The binder covers a patch where a helix and the loop after it lie near a second short helix, with further loops to one side. This surface belongs to a GNAT family acetyltransferase from Dielma fastidiosa, and the binder is a nanobody. All structures and binding effects here come from calculation, not measurement, and may be mistaken.

Target: MQRFKMNDEINFDEVVDLYKMAGWQEYCKNLENLRFSFNNSQVKLAVYQDHHCVGFLRALTDYTSIFLIQDLLVHPLYQNRGIGSQLLAKIDEMYPRIRQKQLLCDAVMELKKFYEKNGYVEVGSYNMCSYIKLK

Starting nanobody: QVQLQESGGGLVQAGGSLRLSCAASGIIISDNVLAWYRQTPGKQRERIAIIASDGLTDYVDSVKGRFTISRDDAKNTMYLQMNSLIPEDTAVYYCNLYFNEYPRLIQFWGRGTQVTVSS

Computed backbone of the complex, before any changes:
């Protein structure tokens, strides 16, 4: 049985377990920083199956102009069941009027197909580019 | 050069047990997530068991209670203990090591080992 939970309904410790299973160990090495990021994200959306957190989306937004998806995770044993698309669809349902929704992902065909299937395109398609400064 | 090498596959009667091993070289497993996959002919590989670097485990329902994944970081090796085997467990079993270096997923695969469960 699948349920969505939002923001304060989400147990941080269950989200940490999802990060661990997905292999995001560097984020988990400083749980205080991860909790701070969790608490300072305006939008948090989780999918639960049988009381188990199997999908999580964390985003930063000003609610009008920009929606930045920072993390989109699906439990590795629950992938290819549409959970990632359900999370993105729920975001579109809840925030239909935000001008831009953006994300950064690995440059691999699987993710390209996934995001394109969900209505996202590479910024170059709009004759734009994105700049990043990594620490 | 990173290599993952499975061993312990073979033919076993239904109800029996088998223990698979996956030895890693060229990488230290202690910081990484380890998984077992299996694949039957004509189907995609299925992830069946995961063990995180801190020992947290999870399993698909079809093997839960019968299979146990474990890791021995000192030996740079992971294991899959397979009990109460049924013919539906017949597959090629692969070990997998992965981690994320934001935003990239890095993976390594073993060559696979055949497990055949006879009725």
């Amino acid at each position: 049985m699948q349920r969505f939970k939002m923001n304060d309904e989400i147990n941080f410790d269950e989200v940490v377990d999802l990060y661990k299973m997905a292999g995001w160990q560097e984020y988990c090495k400083n749980l205080e920083n991860l909790r701070f990021s969790f608490n300072n994200s305006q939008v948090k959306l989780a999918v639960y199956q049988d009381h188990h957190c199997v999908g999580f989306l964390r985003a930063l937004t000003d609610y009008t102009s920009i929606f930045l998806i920072q993390d989109l995770l699906v439990h590795p044993l629950y992938q290819n069941r549409g959970i990632g698309s359900q999370l993105l669809a729920k975001i579109d349902e809840m925030y239909p009027r935000i001008r831009q929704k953006q994300l950064l992902c690995d440059a691999v065909m699987e993710l390209k197909k996934f995001y394109e299937k969900n209505g996202y395109v590479e910024v170059g398609s709009y004759n734009m580019c994105s700049y990043i400064k990594l620490k | 050069q990173v290599q993952l090498q499975e061993s312990g596959g073979g033919l076993v009667q239904a109800g029996g047990s088998l223990r698979l091993s996956c030895a890693a070289s060229g990488i230290i497993i202690s910081d990484n997530v380890l998984a077992w996959y299996r694949q039957t002919p004509g189907k995609q590989r299925e992830r069946i068991a995961i063990i995180a670097s801190d020992g947290l485990t999870d399993y698909v329902d079809s093997v839960k209670g019968r299979f146990t994944i474990s890791r021995d970081d000192a030996k740079n090796t992971m294991y899959l203990q397979m009990n109460s085997l049924i013919p539906e467990d017949t597959a090629v079993y692969y070990c997998n090591l992965y981690f994320n270096e934001y935003p990239r997923l890095i993976q390594f695969w073993g060559r696979g080992t055949q497990v055949t469960v006879s009725s």

Residues are numbered sequentially along each chain, not by an antibody scheme. Every substitution is in the binder, and each step is made on the running best and compared with it.

What does L56→Y/L105→N do, given that L56 in CDR2 rests on target D17, K20 and M21, and L105 in CDR3 hydrogen-bonds through its backbone to target D106?

The variant is predicted to bind much more weakly. It has no reliable pose, so its contacts cannot be read. Tyrosine may be too bulky against the helix, but either substitution could be responsible.

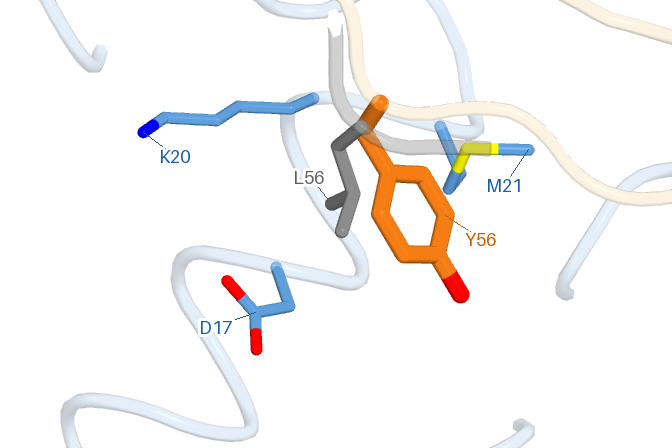
L56→Y beside D17, K20 and M21, with the old side chain gray, the new one orange and target residues blue. Here and below, any dashes link polar atoms that lie close in one sampled model; some don't hold up in repeat predictions, and the text doesn't count them.

How does V33→I/R104→Y fare, when V33 in CDR1 only grazes target K20, M21 and G23, and R104 in CDR3 lies against target D106?

The calculation strongly disfavors it and finds no dependable complex. Removing a positive charge beside an aspartate could be costly, as could extra bulk at position 33.

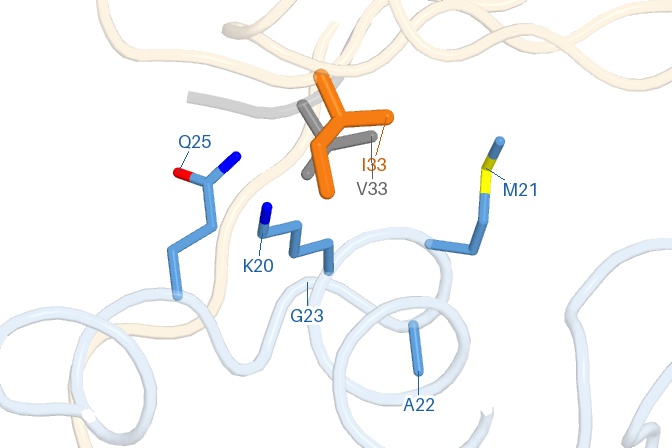
V33→I near target K20, M21, A22, G23 and Q25.

What follows from Y98→F/Y102→G/P103→F in CDR3? Y98 hydrogen-bonds to the target's M21 backbone and touches A22, Y102 meets target W24 and L104, and P103 lines target L104 to D106, with a backbone bond to D106.

Together they are predicted to be harmless, with no real gain, and the start remains the running best. F98 gives up the hydrogen bond but covers target A22 and G23, G102 hardly reaches W24, and F103 leans on L104 and D106. New contacts from binder N100 to target G23 may offset the losses.

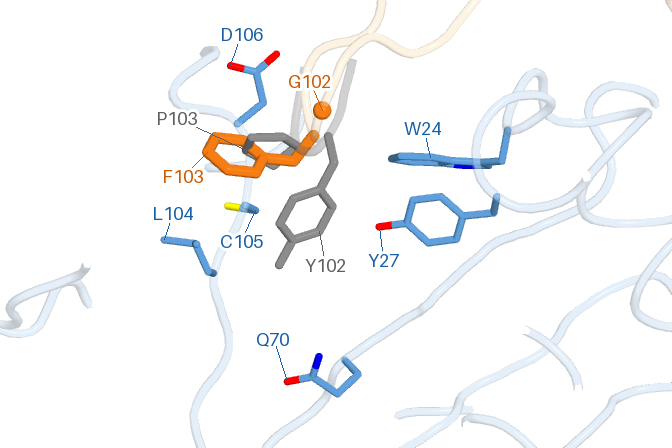
P103→F and Y102→G with target W24, Y27, Q70, L104, C105 and D106.

And N100→S/R104→H/L105→Y? N100 hydrogen-bonds to the backbone of target A22 and G23 and touches W24, while the other two contact target D106.

A weaker binder is expected, with no trustworthy pose. Serine may be too short to replace asparagine, and histidine is mostly uncharged, but their effects cannot be separated from the tyrosine's.

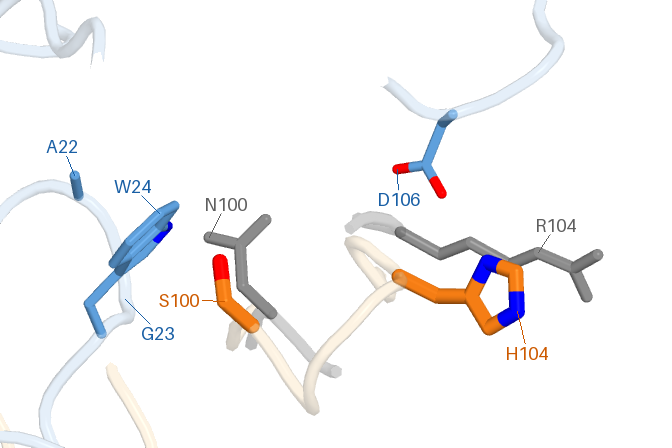
N100→S and R104→H with target A22, G23, W24 and D106.

What about L56→R alone, replacing the leucine that covers target D17, K20 and M21?

It is computed to be highly unfavorable, and the binder finds no convincing placement. In this setting, arginine may compete with target K20 for the nearby binder D54, though no contacts are available to test that idea.

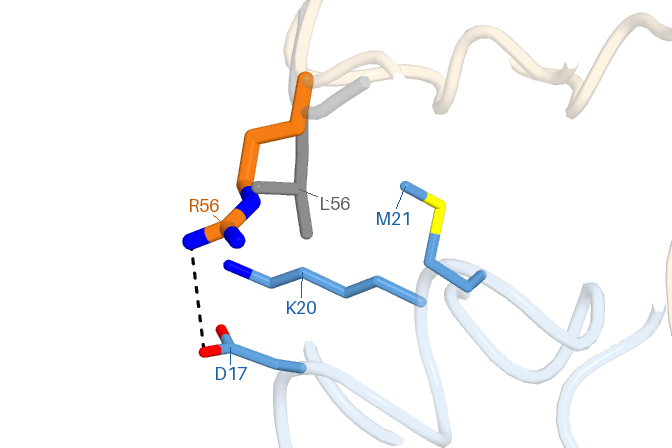
L56→R beside target D17, K20 and M21.

How is D31→P/Y59→L/Y98→E received? D31 in CDR1 brushes target Q25, Y59 in CDR2 brushes L77, and Y98 sits on M21 and A22.

The trio is predicted to be very harmful, leaving the pose uncertain. Glutamate would put a charge against backbone carbonyls and an alanine, where both aromatic rings fit, although the proline could also distort CDR1.

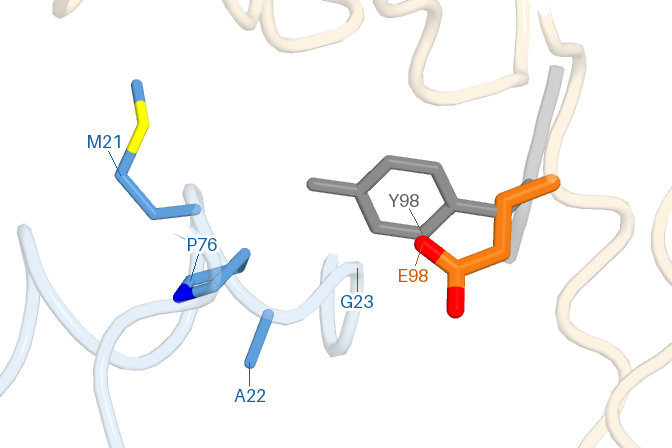
Y98→E with target M21, A22, G23 and P76.

What happens with N100→K alone, at the residue that holds target A22, G23 and W24?

Predicted binding is about unchanged, and the substitution is not kept. Lysine loses the bond to A22 but retains the backbone bond to G23 and the contact with W24. Binder Y102 also lets go of W24, and P103 loses its bond to D106. The side-chain bond to A22 thus appears dispensable.

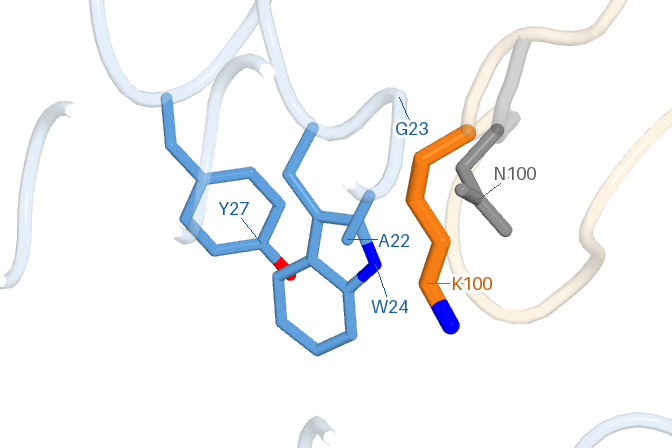
N100→K with target A22, G23, W24 and Y27.

Where does A52→Y/P103→Y/L105→K lead, with A52 in CDR2 touching target K20, P103 lining target L104 to D106, and L105 bonded to D106?

Much weaker binding is predicted, without a credible pose. Since position 103 has already accepted a ring, suspicion falls more on crowding at 52 or on the lysine.

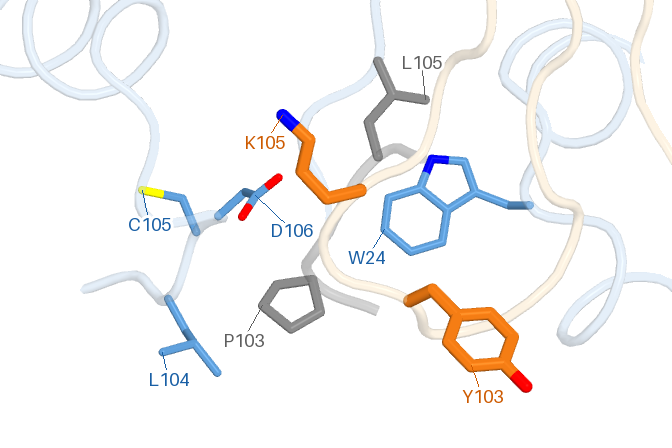
P103→Y and L105→K, laid onto the earlier design's pose, with target W24, L104, C105 and D106.

What of D58→L/Y102→L? D58 in CDR2 hydrogen-bonds to target H75 and touches M21 and L77, while Y102 rests on target W24 and L104.

This pair is heavily disfavored by the calculation, and no pose is well supported. Leucine cannot make the bond to H75, a plausible cost, though the ring at 102 is lost too.

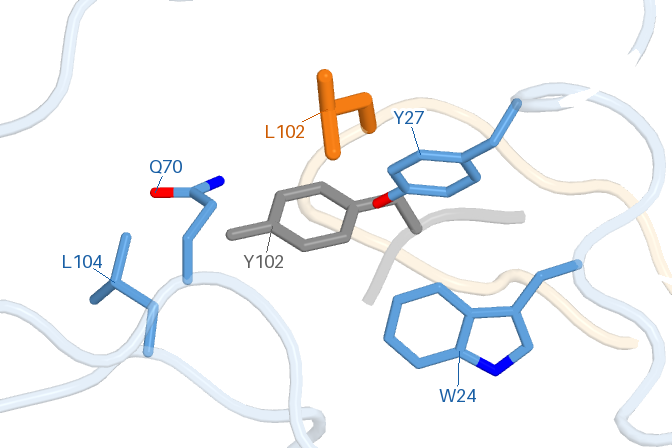
Y102→L with target W24, Y27, Q70 and L104.

What comes of A52→Y/D54→N/L56→I in CDR2? All three old residues touch target K20, D54 through a salt bridge, and L56 also meets D17 and M21.

The result is expected to be a far weaker binder, with its placement unresolved. Both variants with tyrosine at 52 fare badly, suggesting little room against the helix, but neither isolates it.

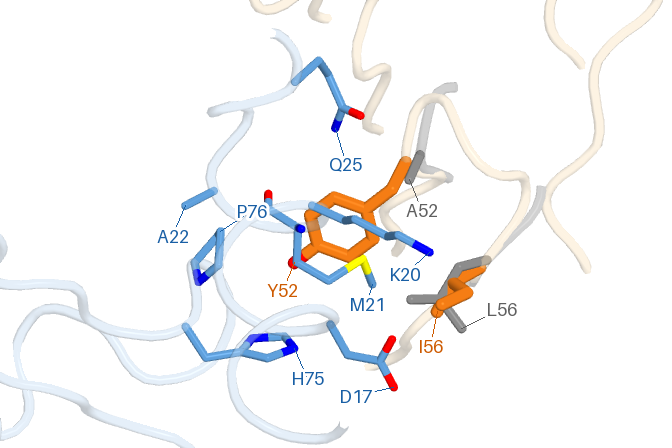
A52→Y and L56→I, laid onto the earlier design's pose, with target D17, K20, M21, A22, Q25, H75 and P76.

What is the effect of N32→V, at a CDR1 position with no lasting target contact?

It is predicted to bind more tightly and becomes the running best. Valine makes no steady contact either, while binder V60 leaves target L77 and P103 loses some contact with D106. The contacts do not explain the gain; an effect on loop shape is possible.

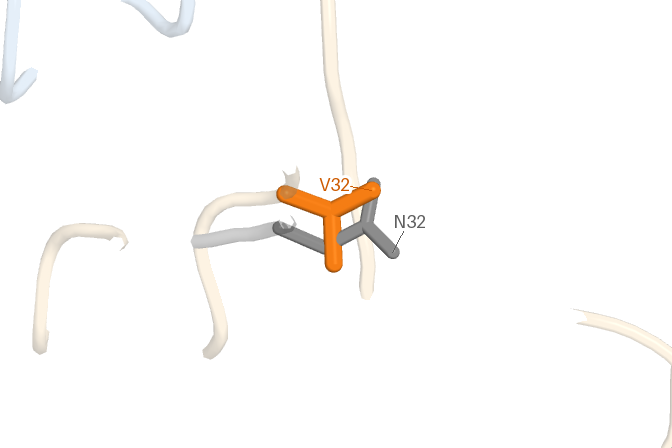
N32→V, with no target residue close enough to be drawn.

How does Y98→F/Y102→F/P103→K compare? Y98 bonds to the target's M21 backbone and covers A22 and G23, Y102 touches target W24 and L104, and P103 meets target L104, C105 and D106.

The combination is computed to be favorable and is carried forward. F98 stays on A22 and G23, F102 trades W24 for L134, and K103 hydrogen-bonds to the backbone of Q70 in a target strand. Binder N100 gains contacts with G23, while S53 loses a bond to Q25. Phenylalanine plausibly suits the leucines, and lysine has a reach that proline lacks, but the credit is shared.

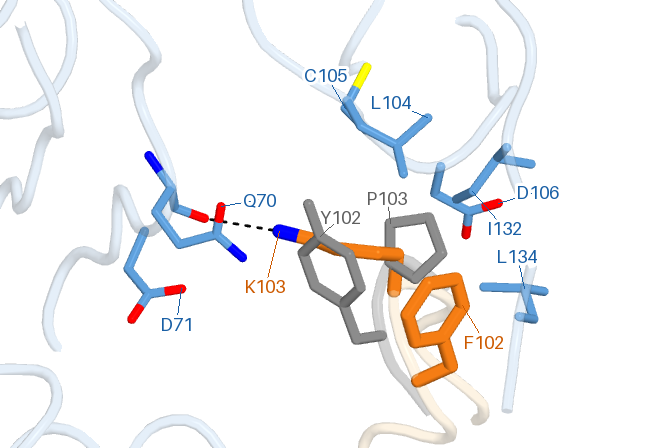
P103→K and Y102→F with target Q70, D71, L104, C105, D106, I132 and L134.

What does I50→L/N100→K bring, with I50 in CDR2 set against target M21, P76 and L77, and N100 against A22, G23 and W24?

The calculation favors it, making it the running best. L50 touches the same hydrophobic trio, and K100 keeps the G23 backbone bond and W24. Binder F102 gains a backbone bond to target Y27, and K103 reaches C105. N100→K was neutral earlier, so the gain may reflect leucine's shape or the altered CDR3 around the lysine.

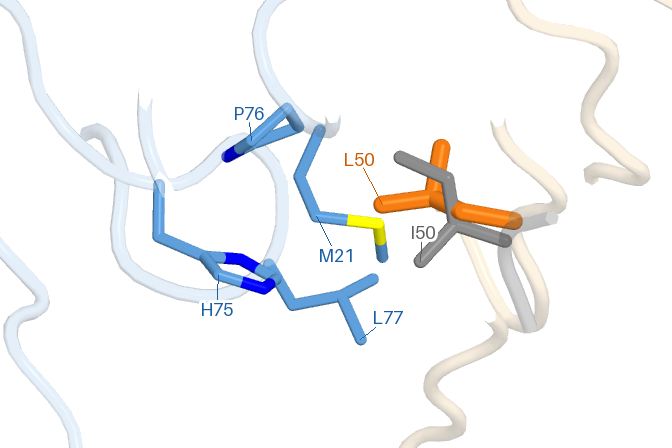
I50→L with target M21, H75, P76 and L77.

What if three starting residues return, as L50→I/K100→N/K103→P? L50 meets target M21, P76 and L77, K100 holds G23 and W24, and K103 bonds to Q70 and touches L104 and C105.

Binding is predicted to be far weaker. I50 keeps the same partners and N100 regains A22, but P103 scarcely contacts the target, and binder F102 loses Y27 and I132. Lysine at 103 may help seat the neighboring ring, though three positions change at once.

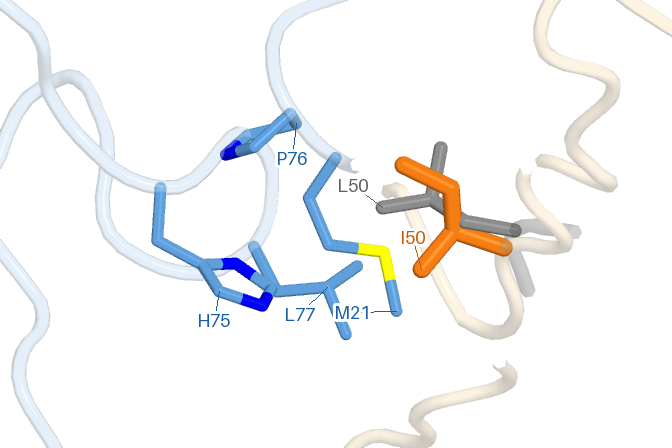
L50→I with target M21, H75, P76 and L77.

How about F102→L alone, where the ring lies on target L104, I132 and L134 and the backbone bonds to Y27?

This substitution is predicted to be harmful. Leucine keeps the backbone bond and L134 but loses L104 and I132, suggesting that the ring's breadth is needed to span this hydrophobic patch.

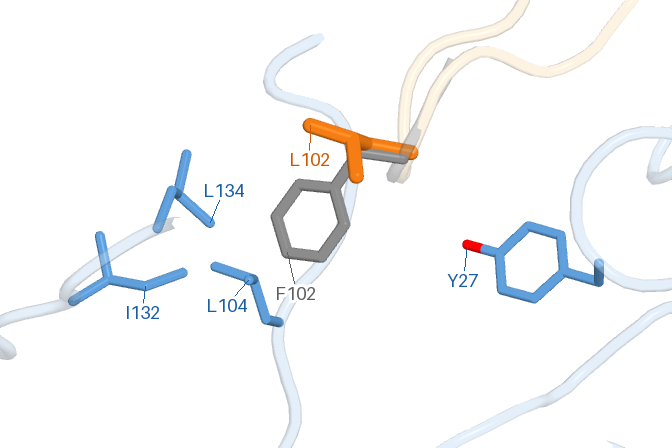
F102→L with target Y27, L104, I132 and L134.

What does D54→S/L56→R/T57→A do to CDR2? D54 forms a salt bridge with target K20, L56 touches D17 and M21, and T57 skims M21.

A stronger binder is expected, and all three are kept. S54 only grazes K20, R56 lies along M21, and A57 has no steady contact. Binder A52 and D58 gain contact with M21, though D58 leaves L77 and K103 leaves C105. The loop may settle more snugly around the methionine. Since L56→R alone fared badly on the starting design, arginine seems to depend on its new neighbors or the intervening substitutions.

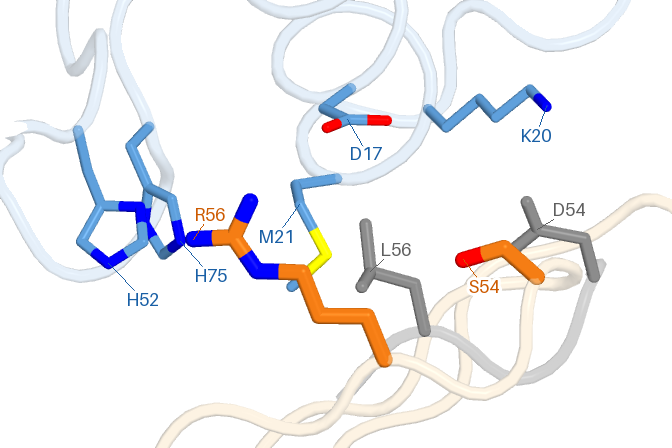
L56→R and D54→S with target D17, K20, M21, H52 and H75.

And A52→S/F102→L/L105→I, with A52 on target M21, F102 on the hydrophobic patch and L105 bonded to target D106?

The set is computed to be unfavorable. S52 touches K20 and M21, L102 again loses L104 and I132, and I105 loses the D106 bond. The known cost of F102→L may be enough to explain it.

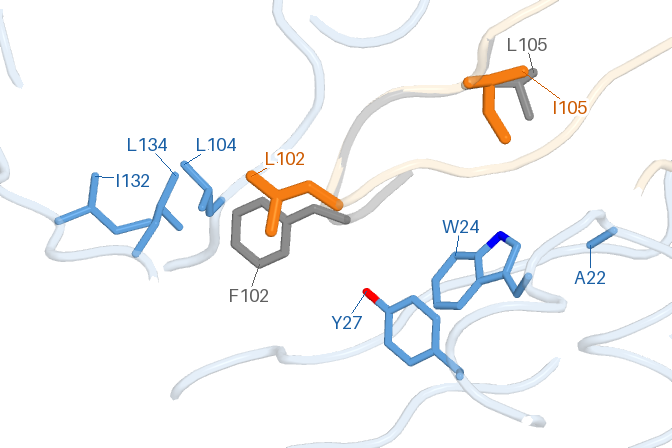
F102→L and L105→I with target A22, W24, Y27, L104, I132 and L134.

How does D58→Q/F102→I/R104→K turn out? D58 touches target M21 and bonds to H75, F102 spans the hydrophobic patch, and R104 rests on target D106.

It is predicted to bind much more weakly. Q58 preserves its contacts, and salt bridges appear from K104 to target D106 and from binder R56 to D17. However, I102 leaves the patch and merely brushes Y27, a loss that probably outweighs the new charge pairs.

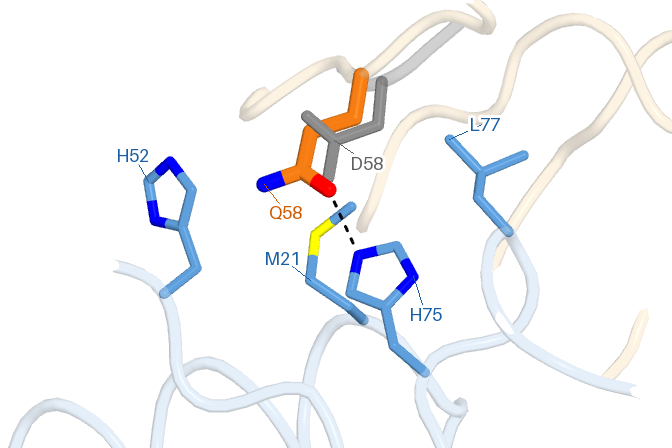
D58→Q with target M21, H52, H75 and L77.

The best design overall carries N32→V/I50→L/D54→S/L56→R/T57→A/Y98→F/N100→K/Y102→F/P103→K. It is predicted to bind far more tightly than the start, with a confidently modelled interface.

Final nanobody: QVQLQESGGGLVQAGGSLRLSCAASGIIISDVVLAWYRQTPGKQRERIALIASSGRADYVDSVKGRFTISRDDAKNTMYLQMNSLIPEDTAVYYCNLFFKEFKRLIQFWGRGTQVTVSS

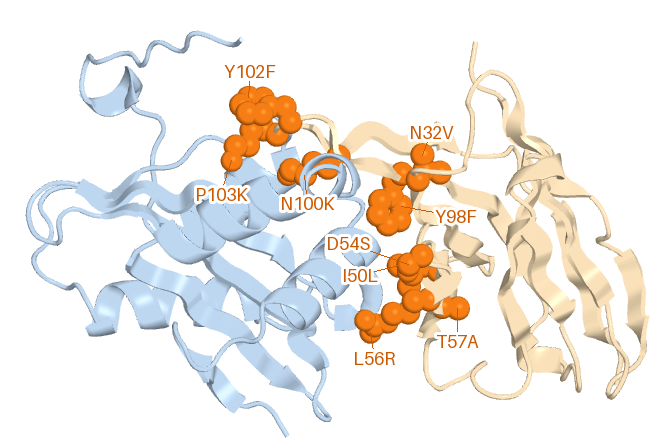
The final complex, with the target pale blue, the binder pale orange and the side chains that differ from the start as orange spheres.

What does this target want from a binder?

The predictions favor close cover of target M21, P76 and L77, supplied by a hydrophobic residue at binder position 50, a small one at 52, framework R47 and, in the right context, R56. A hydrogen-bonding side chain at 58 suits target H75. In CDR3, they favor an aromatic ring at 98 over A22 and G23, a backbone bond from 100 to G23, phenylalanine at 102 across target L104, I132 and L134, and lysine at 103 reaching Q70. Binder R104 and L105 stay against target D106, and valine at 32 is favored without direct contact.

The clearest thing to avoid is trading F102 for an aliphatic side chain. Tyrosine at 52, glutamate at 98 and leucine at 58 appear only in disfavored combinations, so they warrant caution. Salt bridges are a poor guide here: one is lost in a favored step, and two are gained in a strongly disfavored one.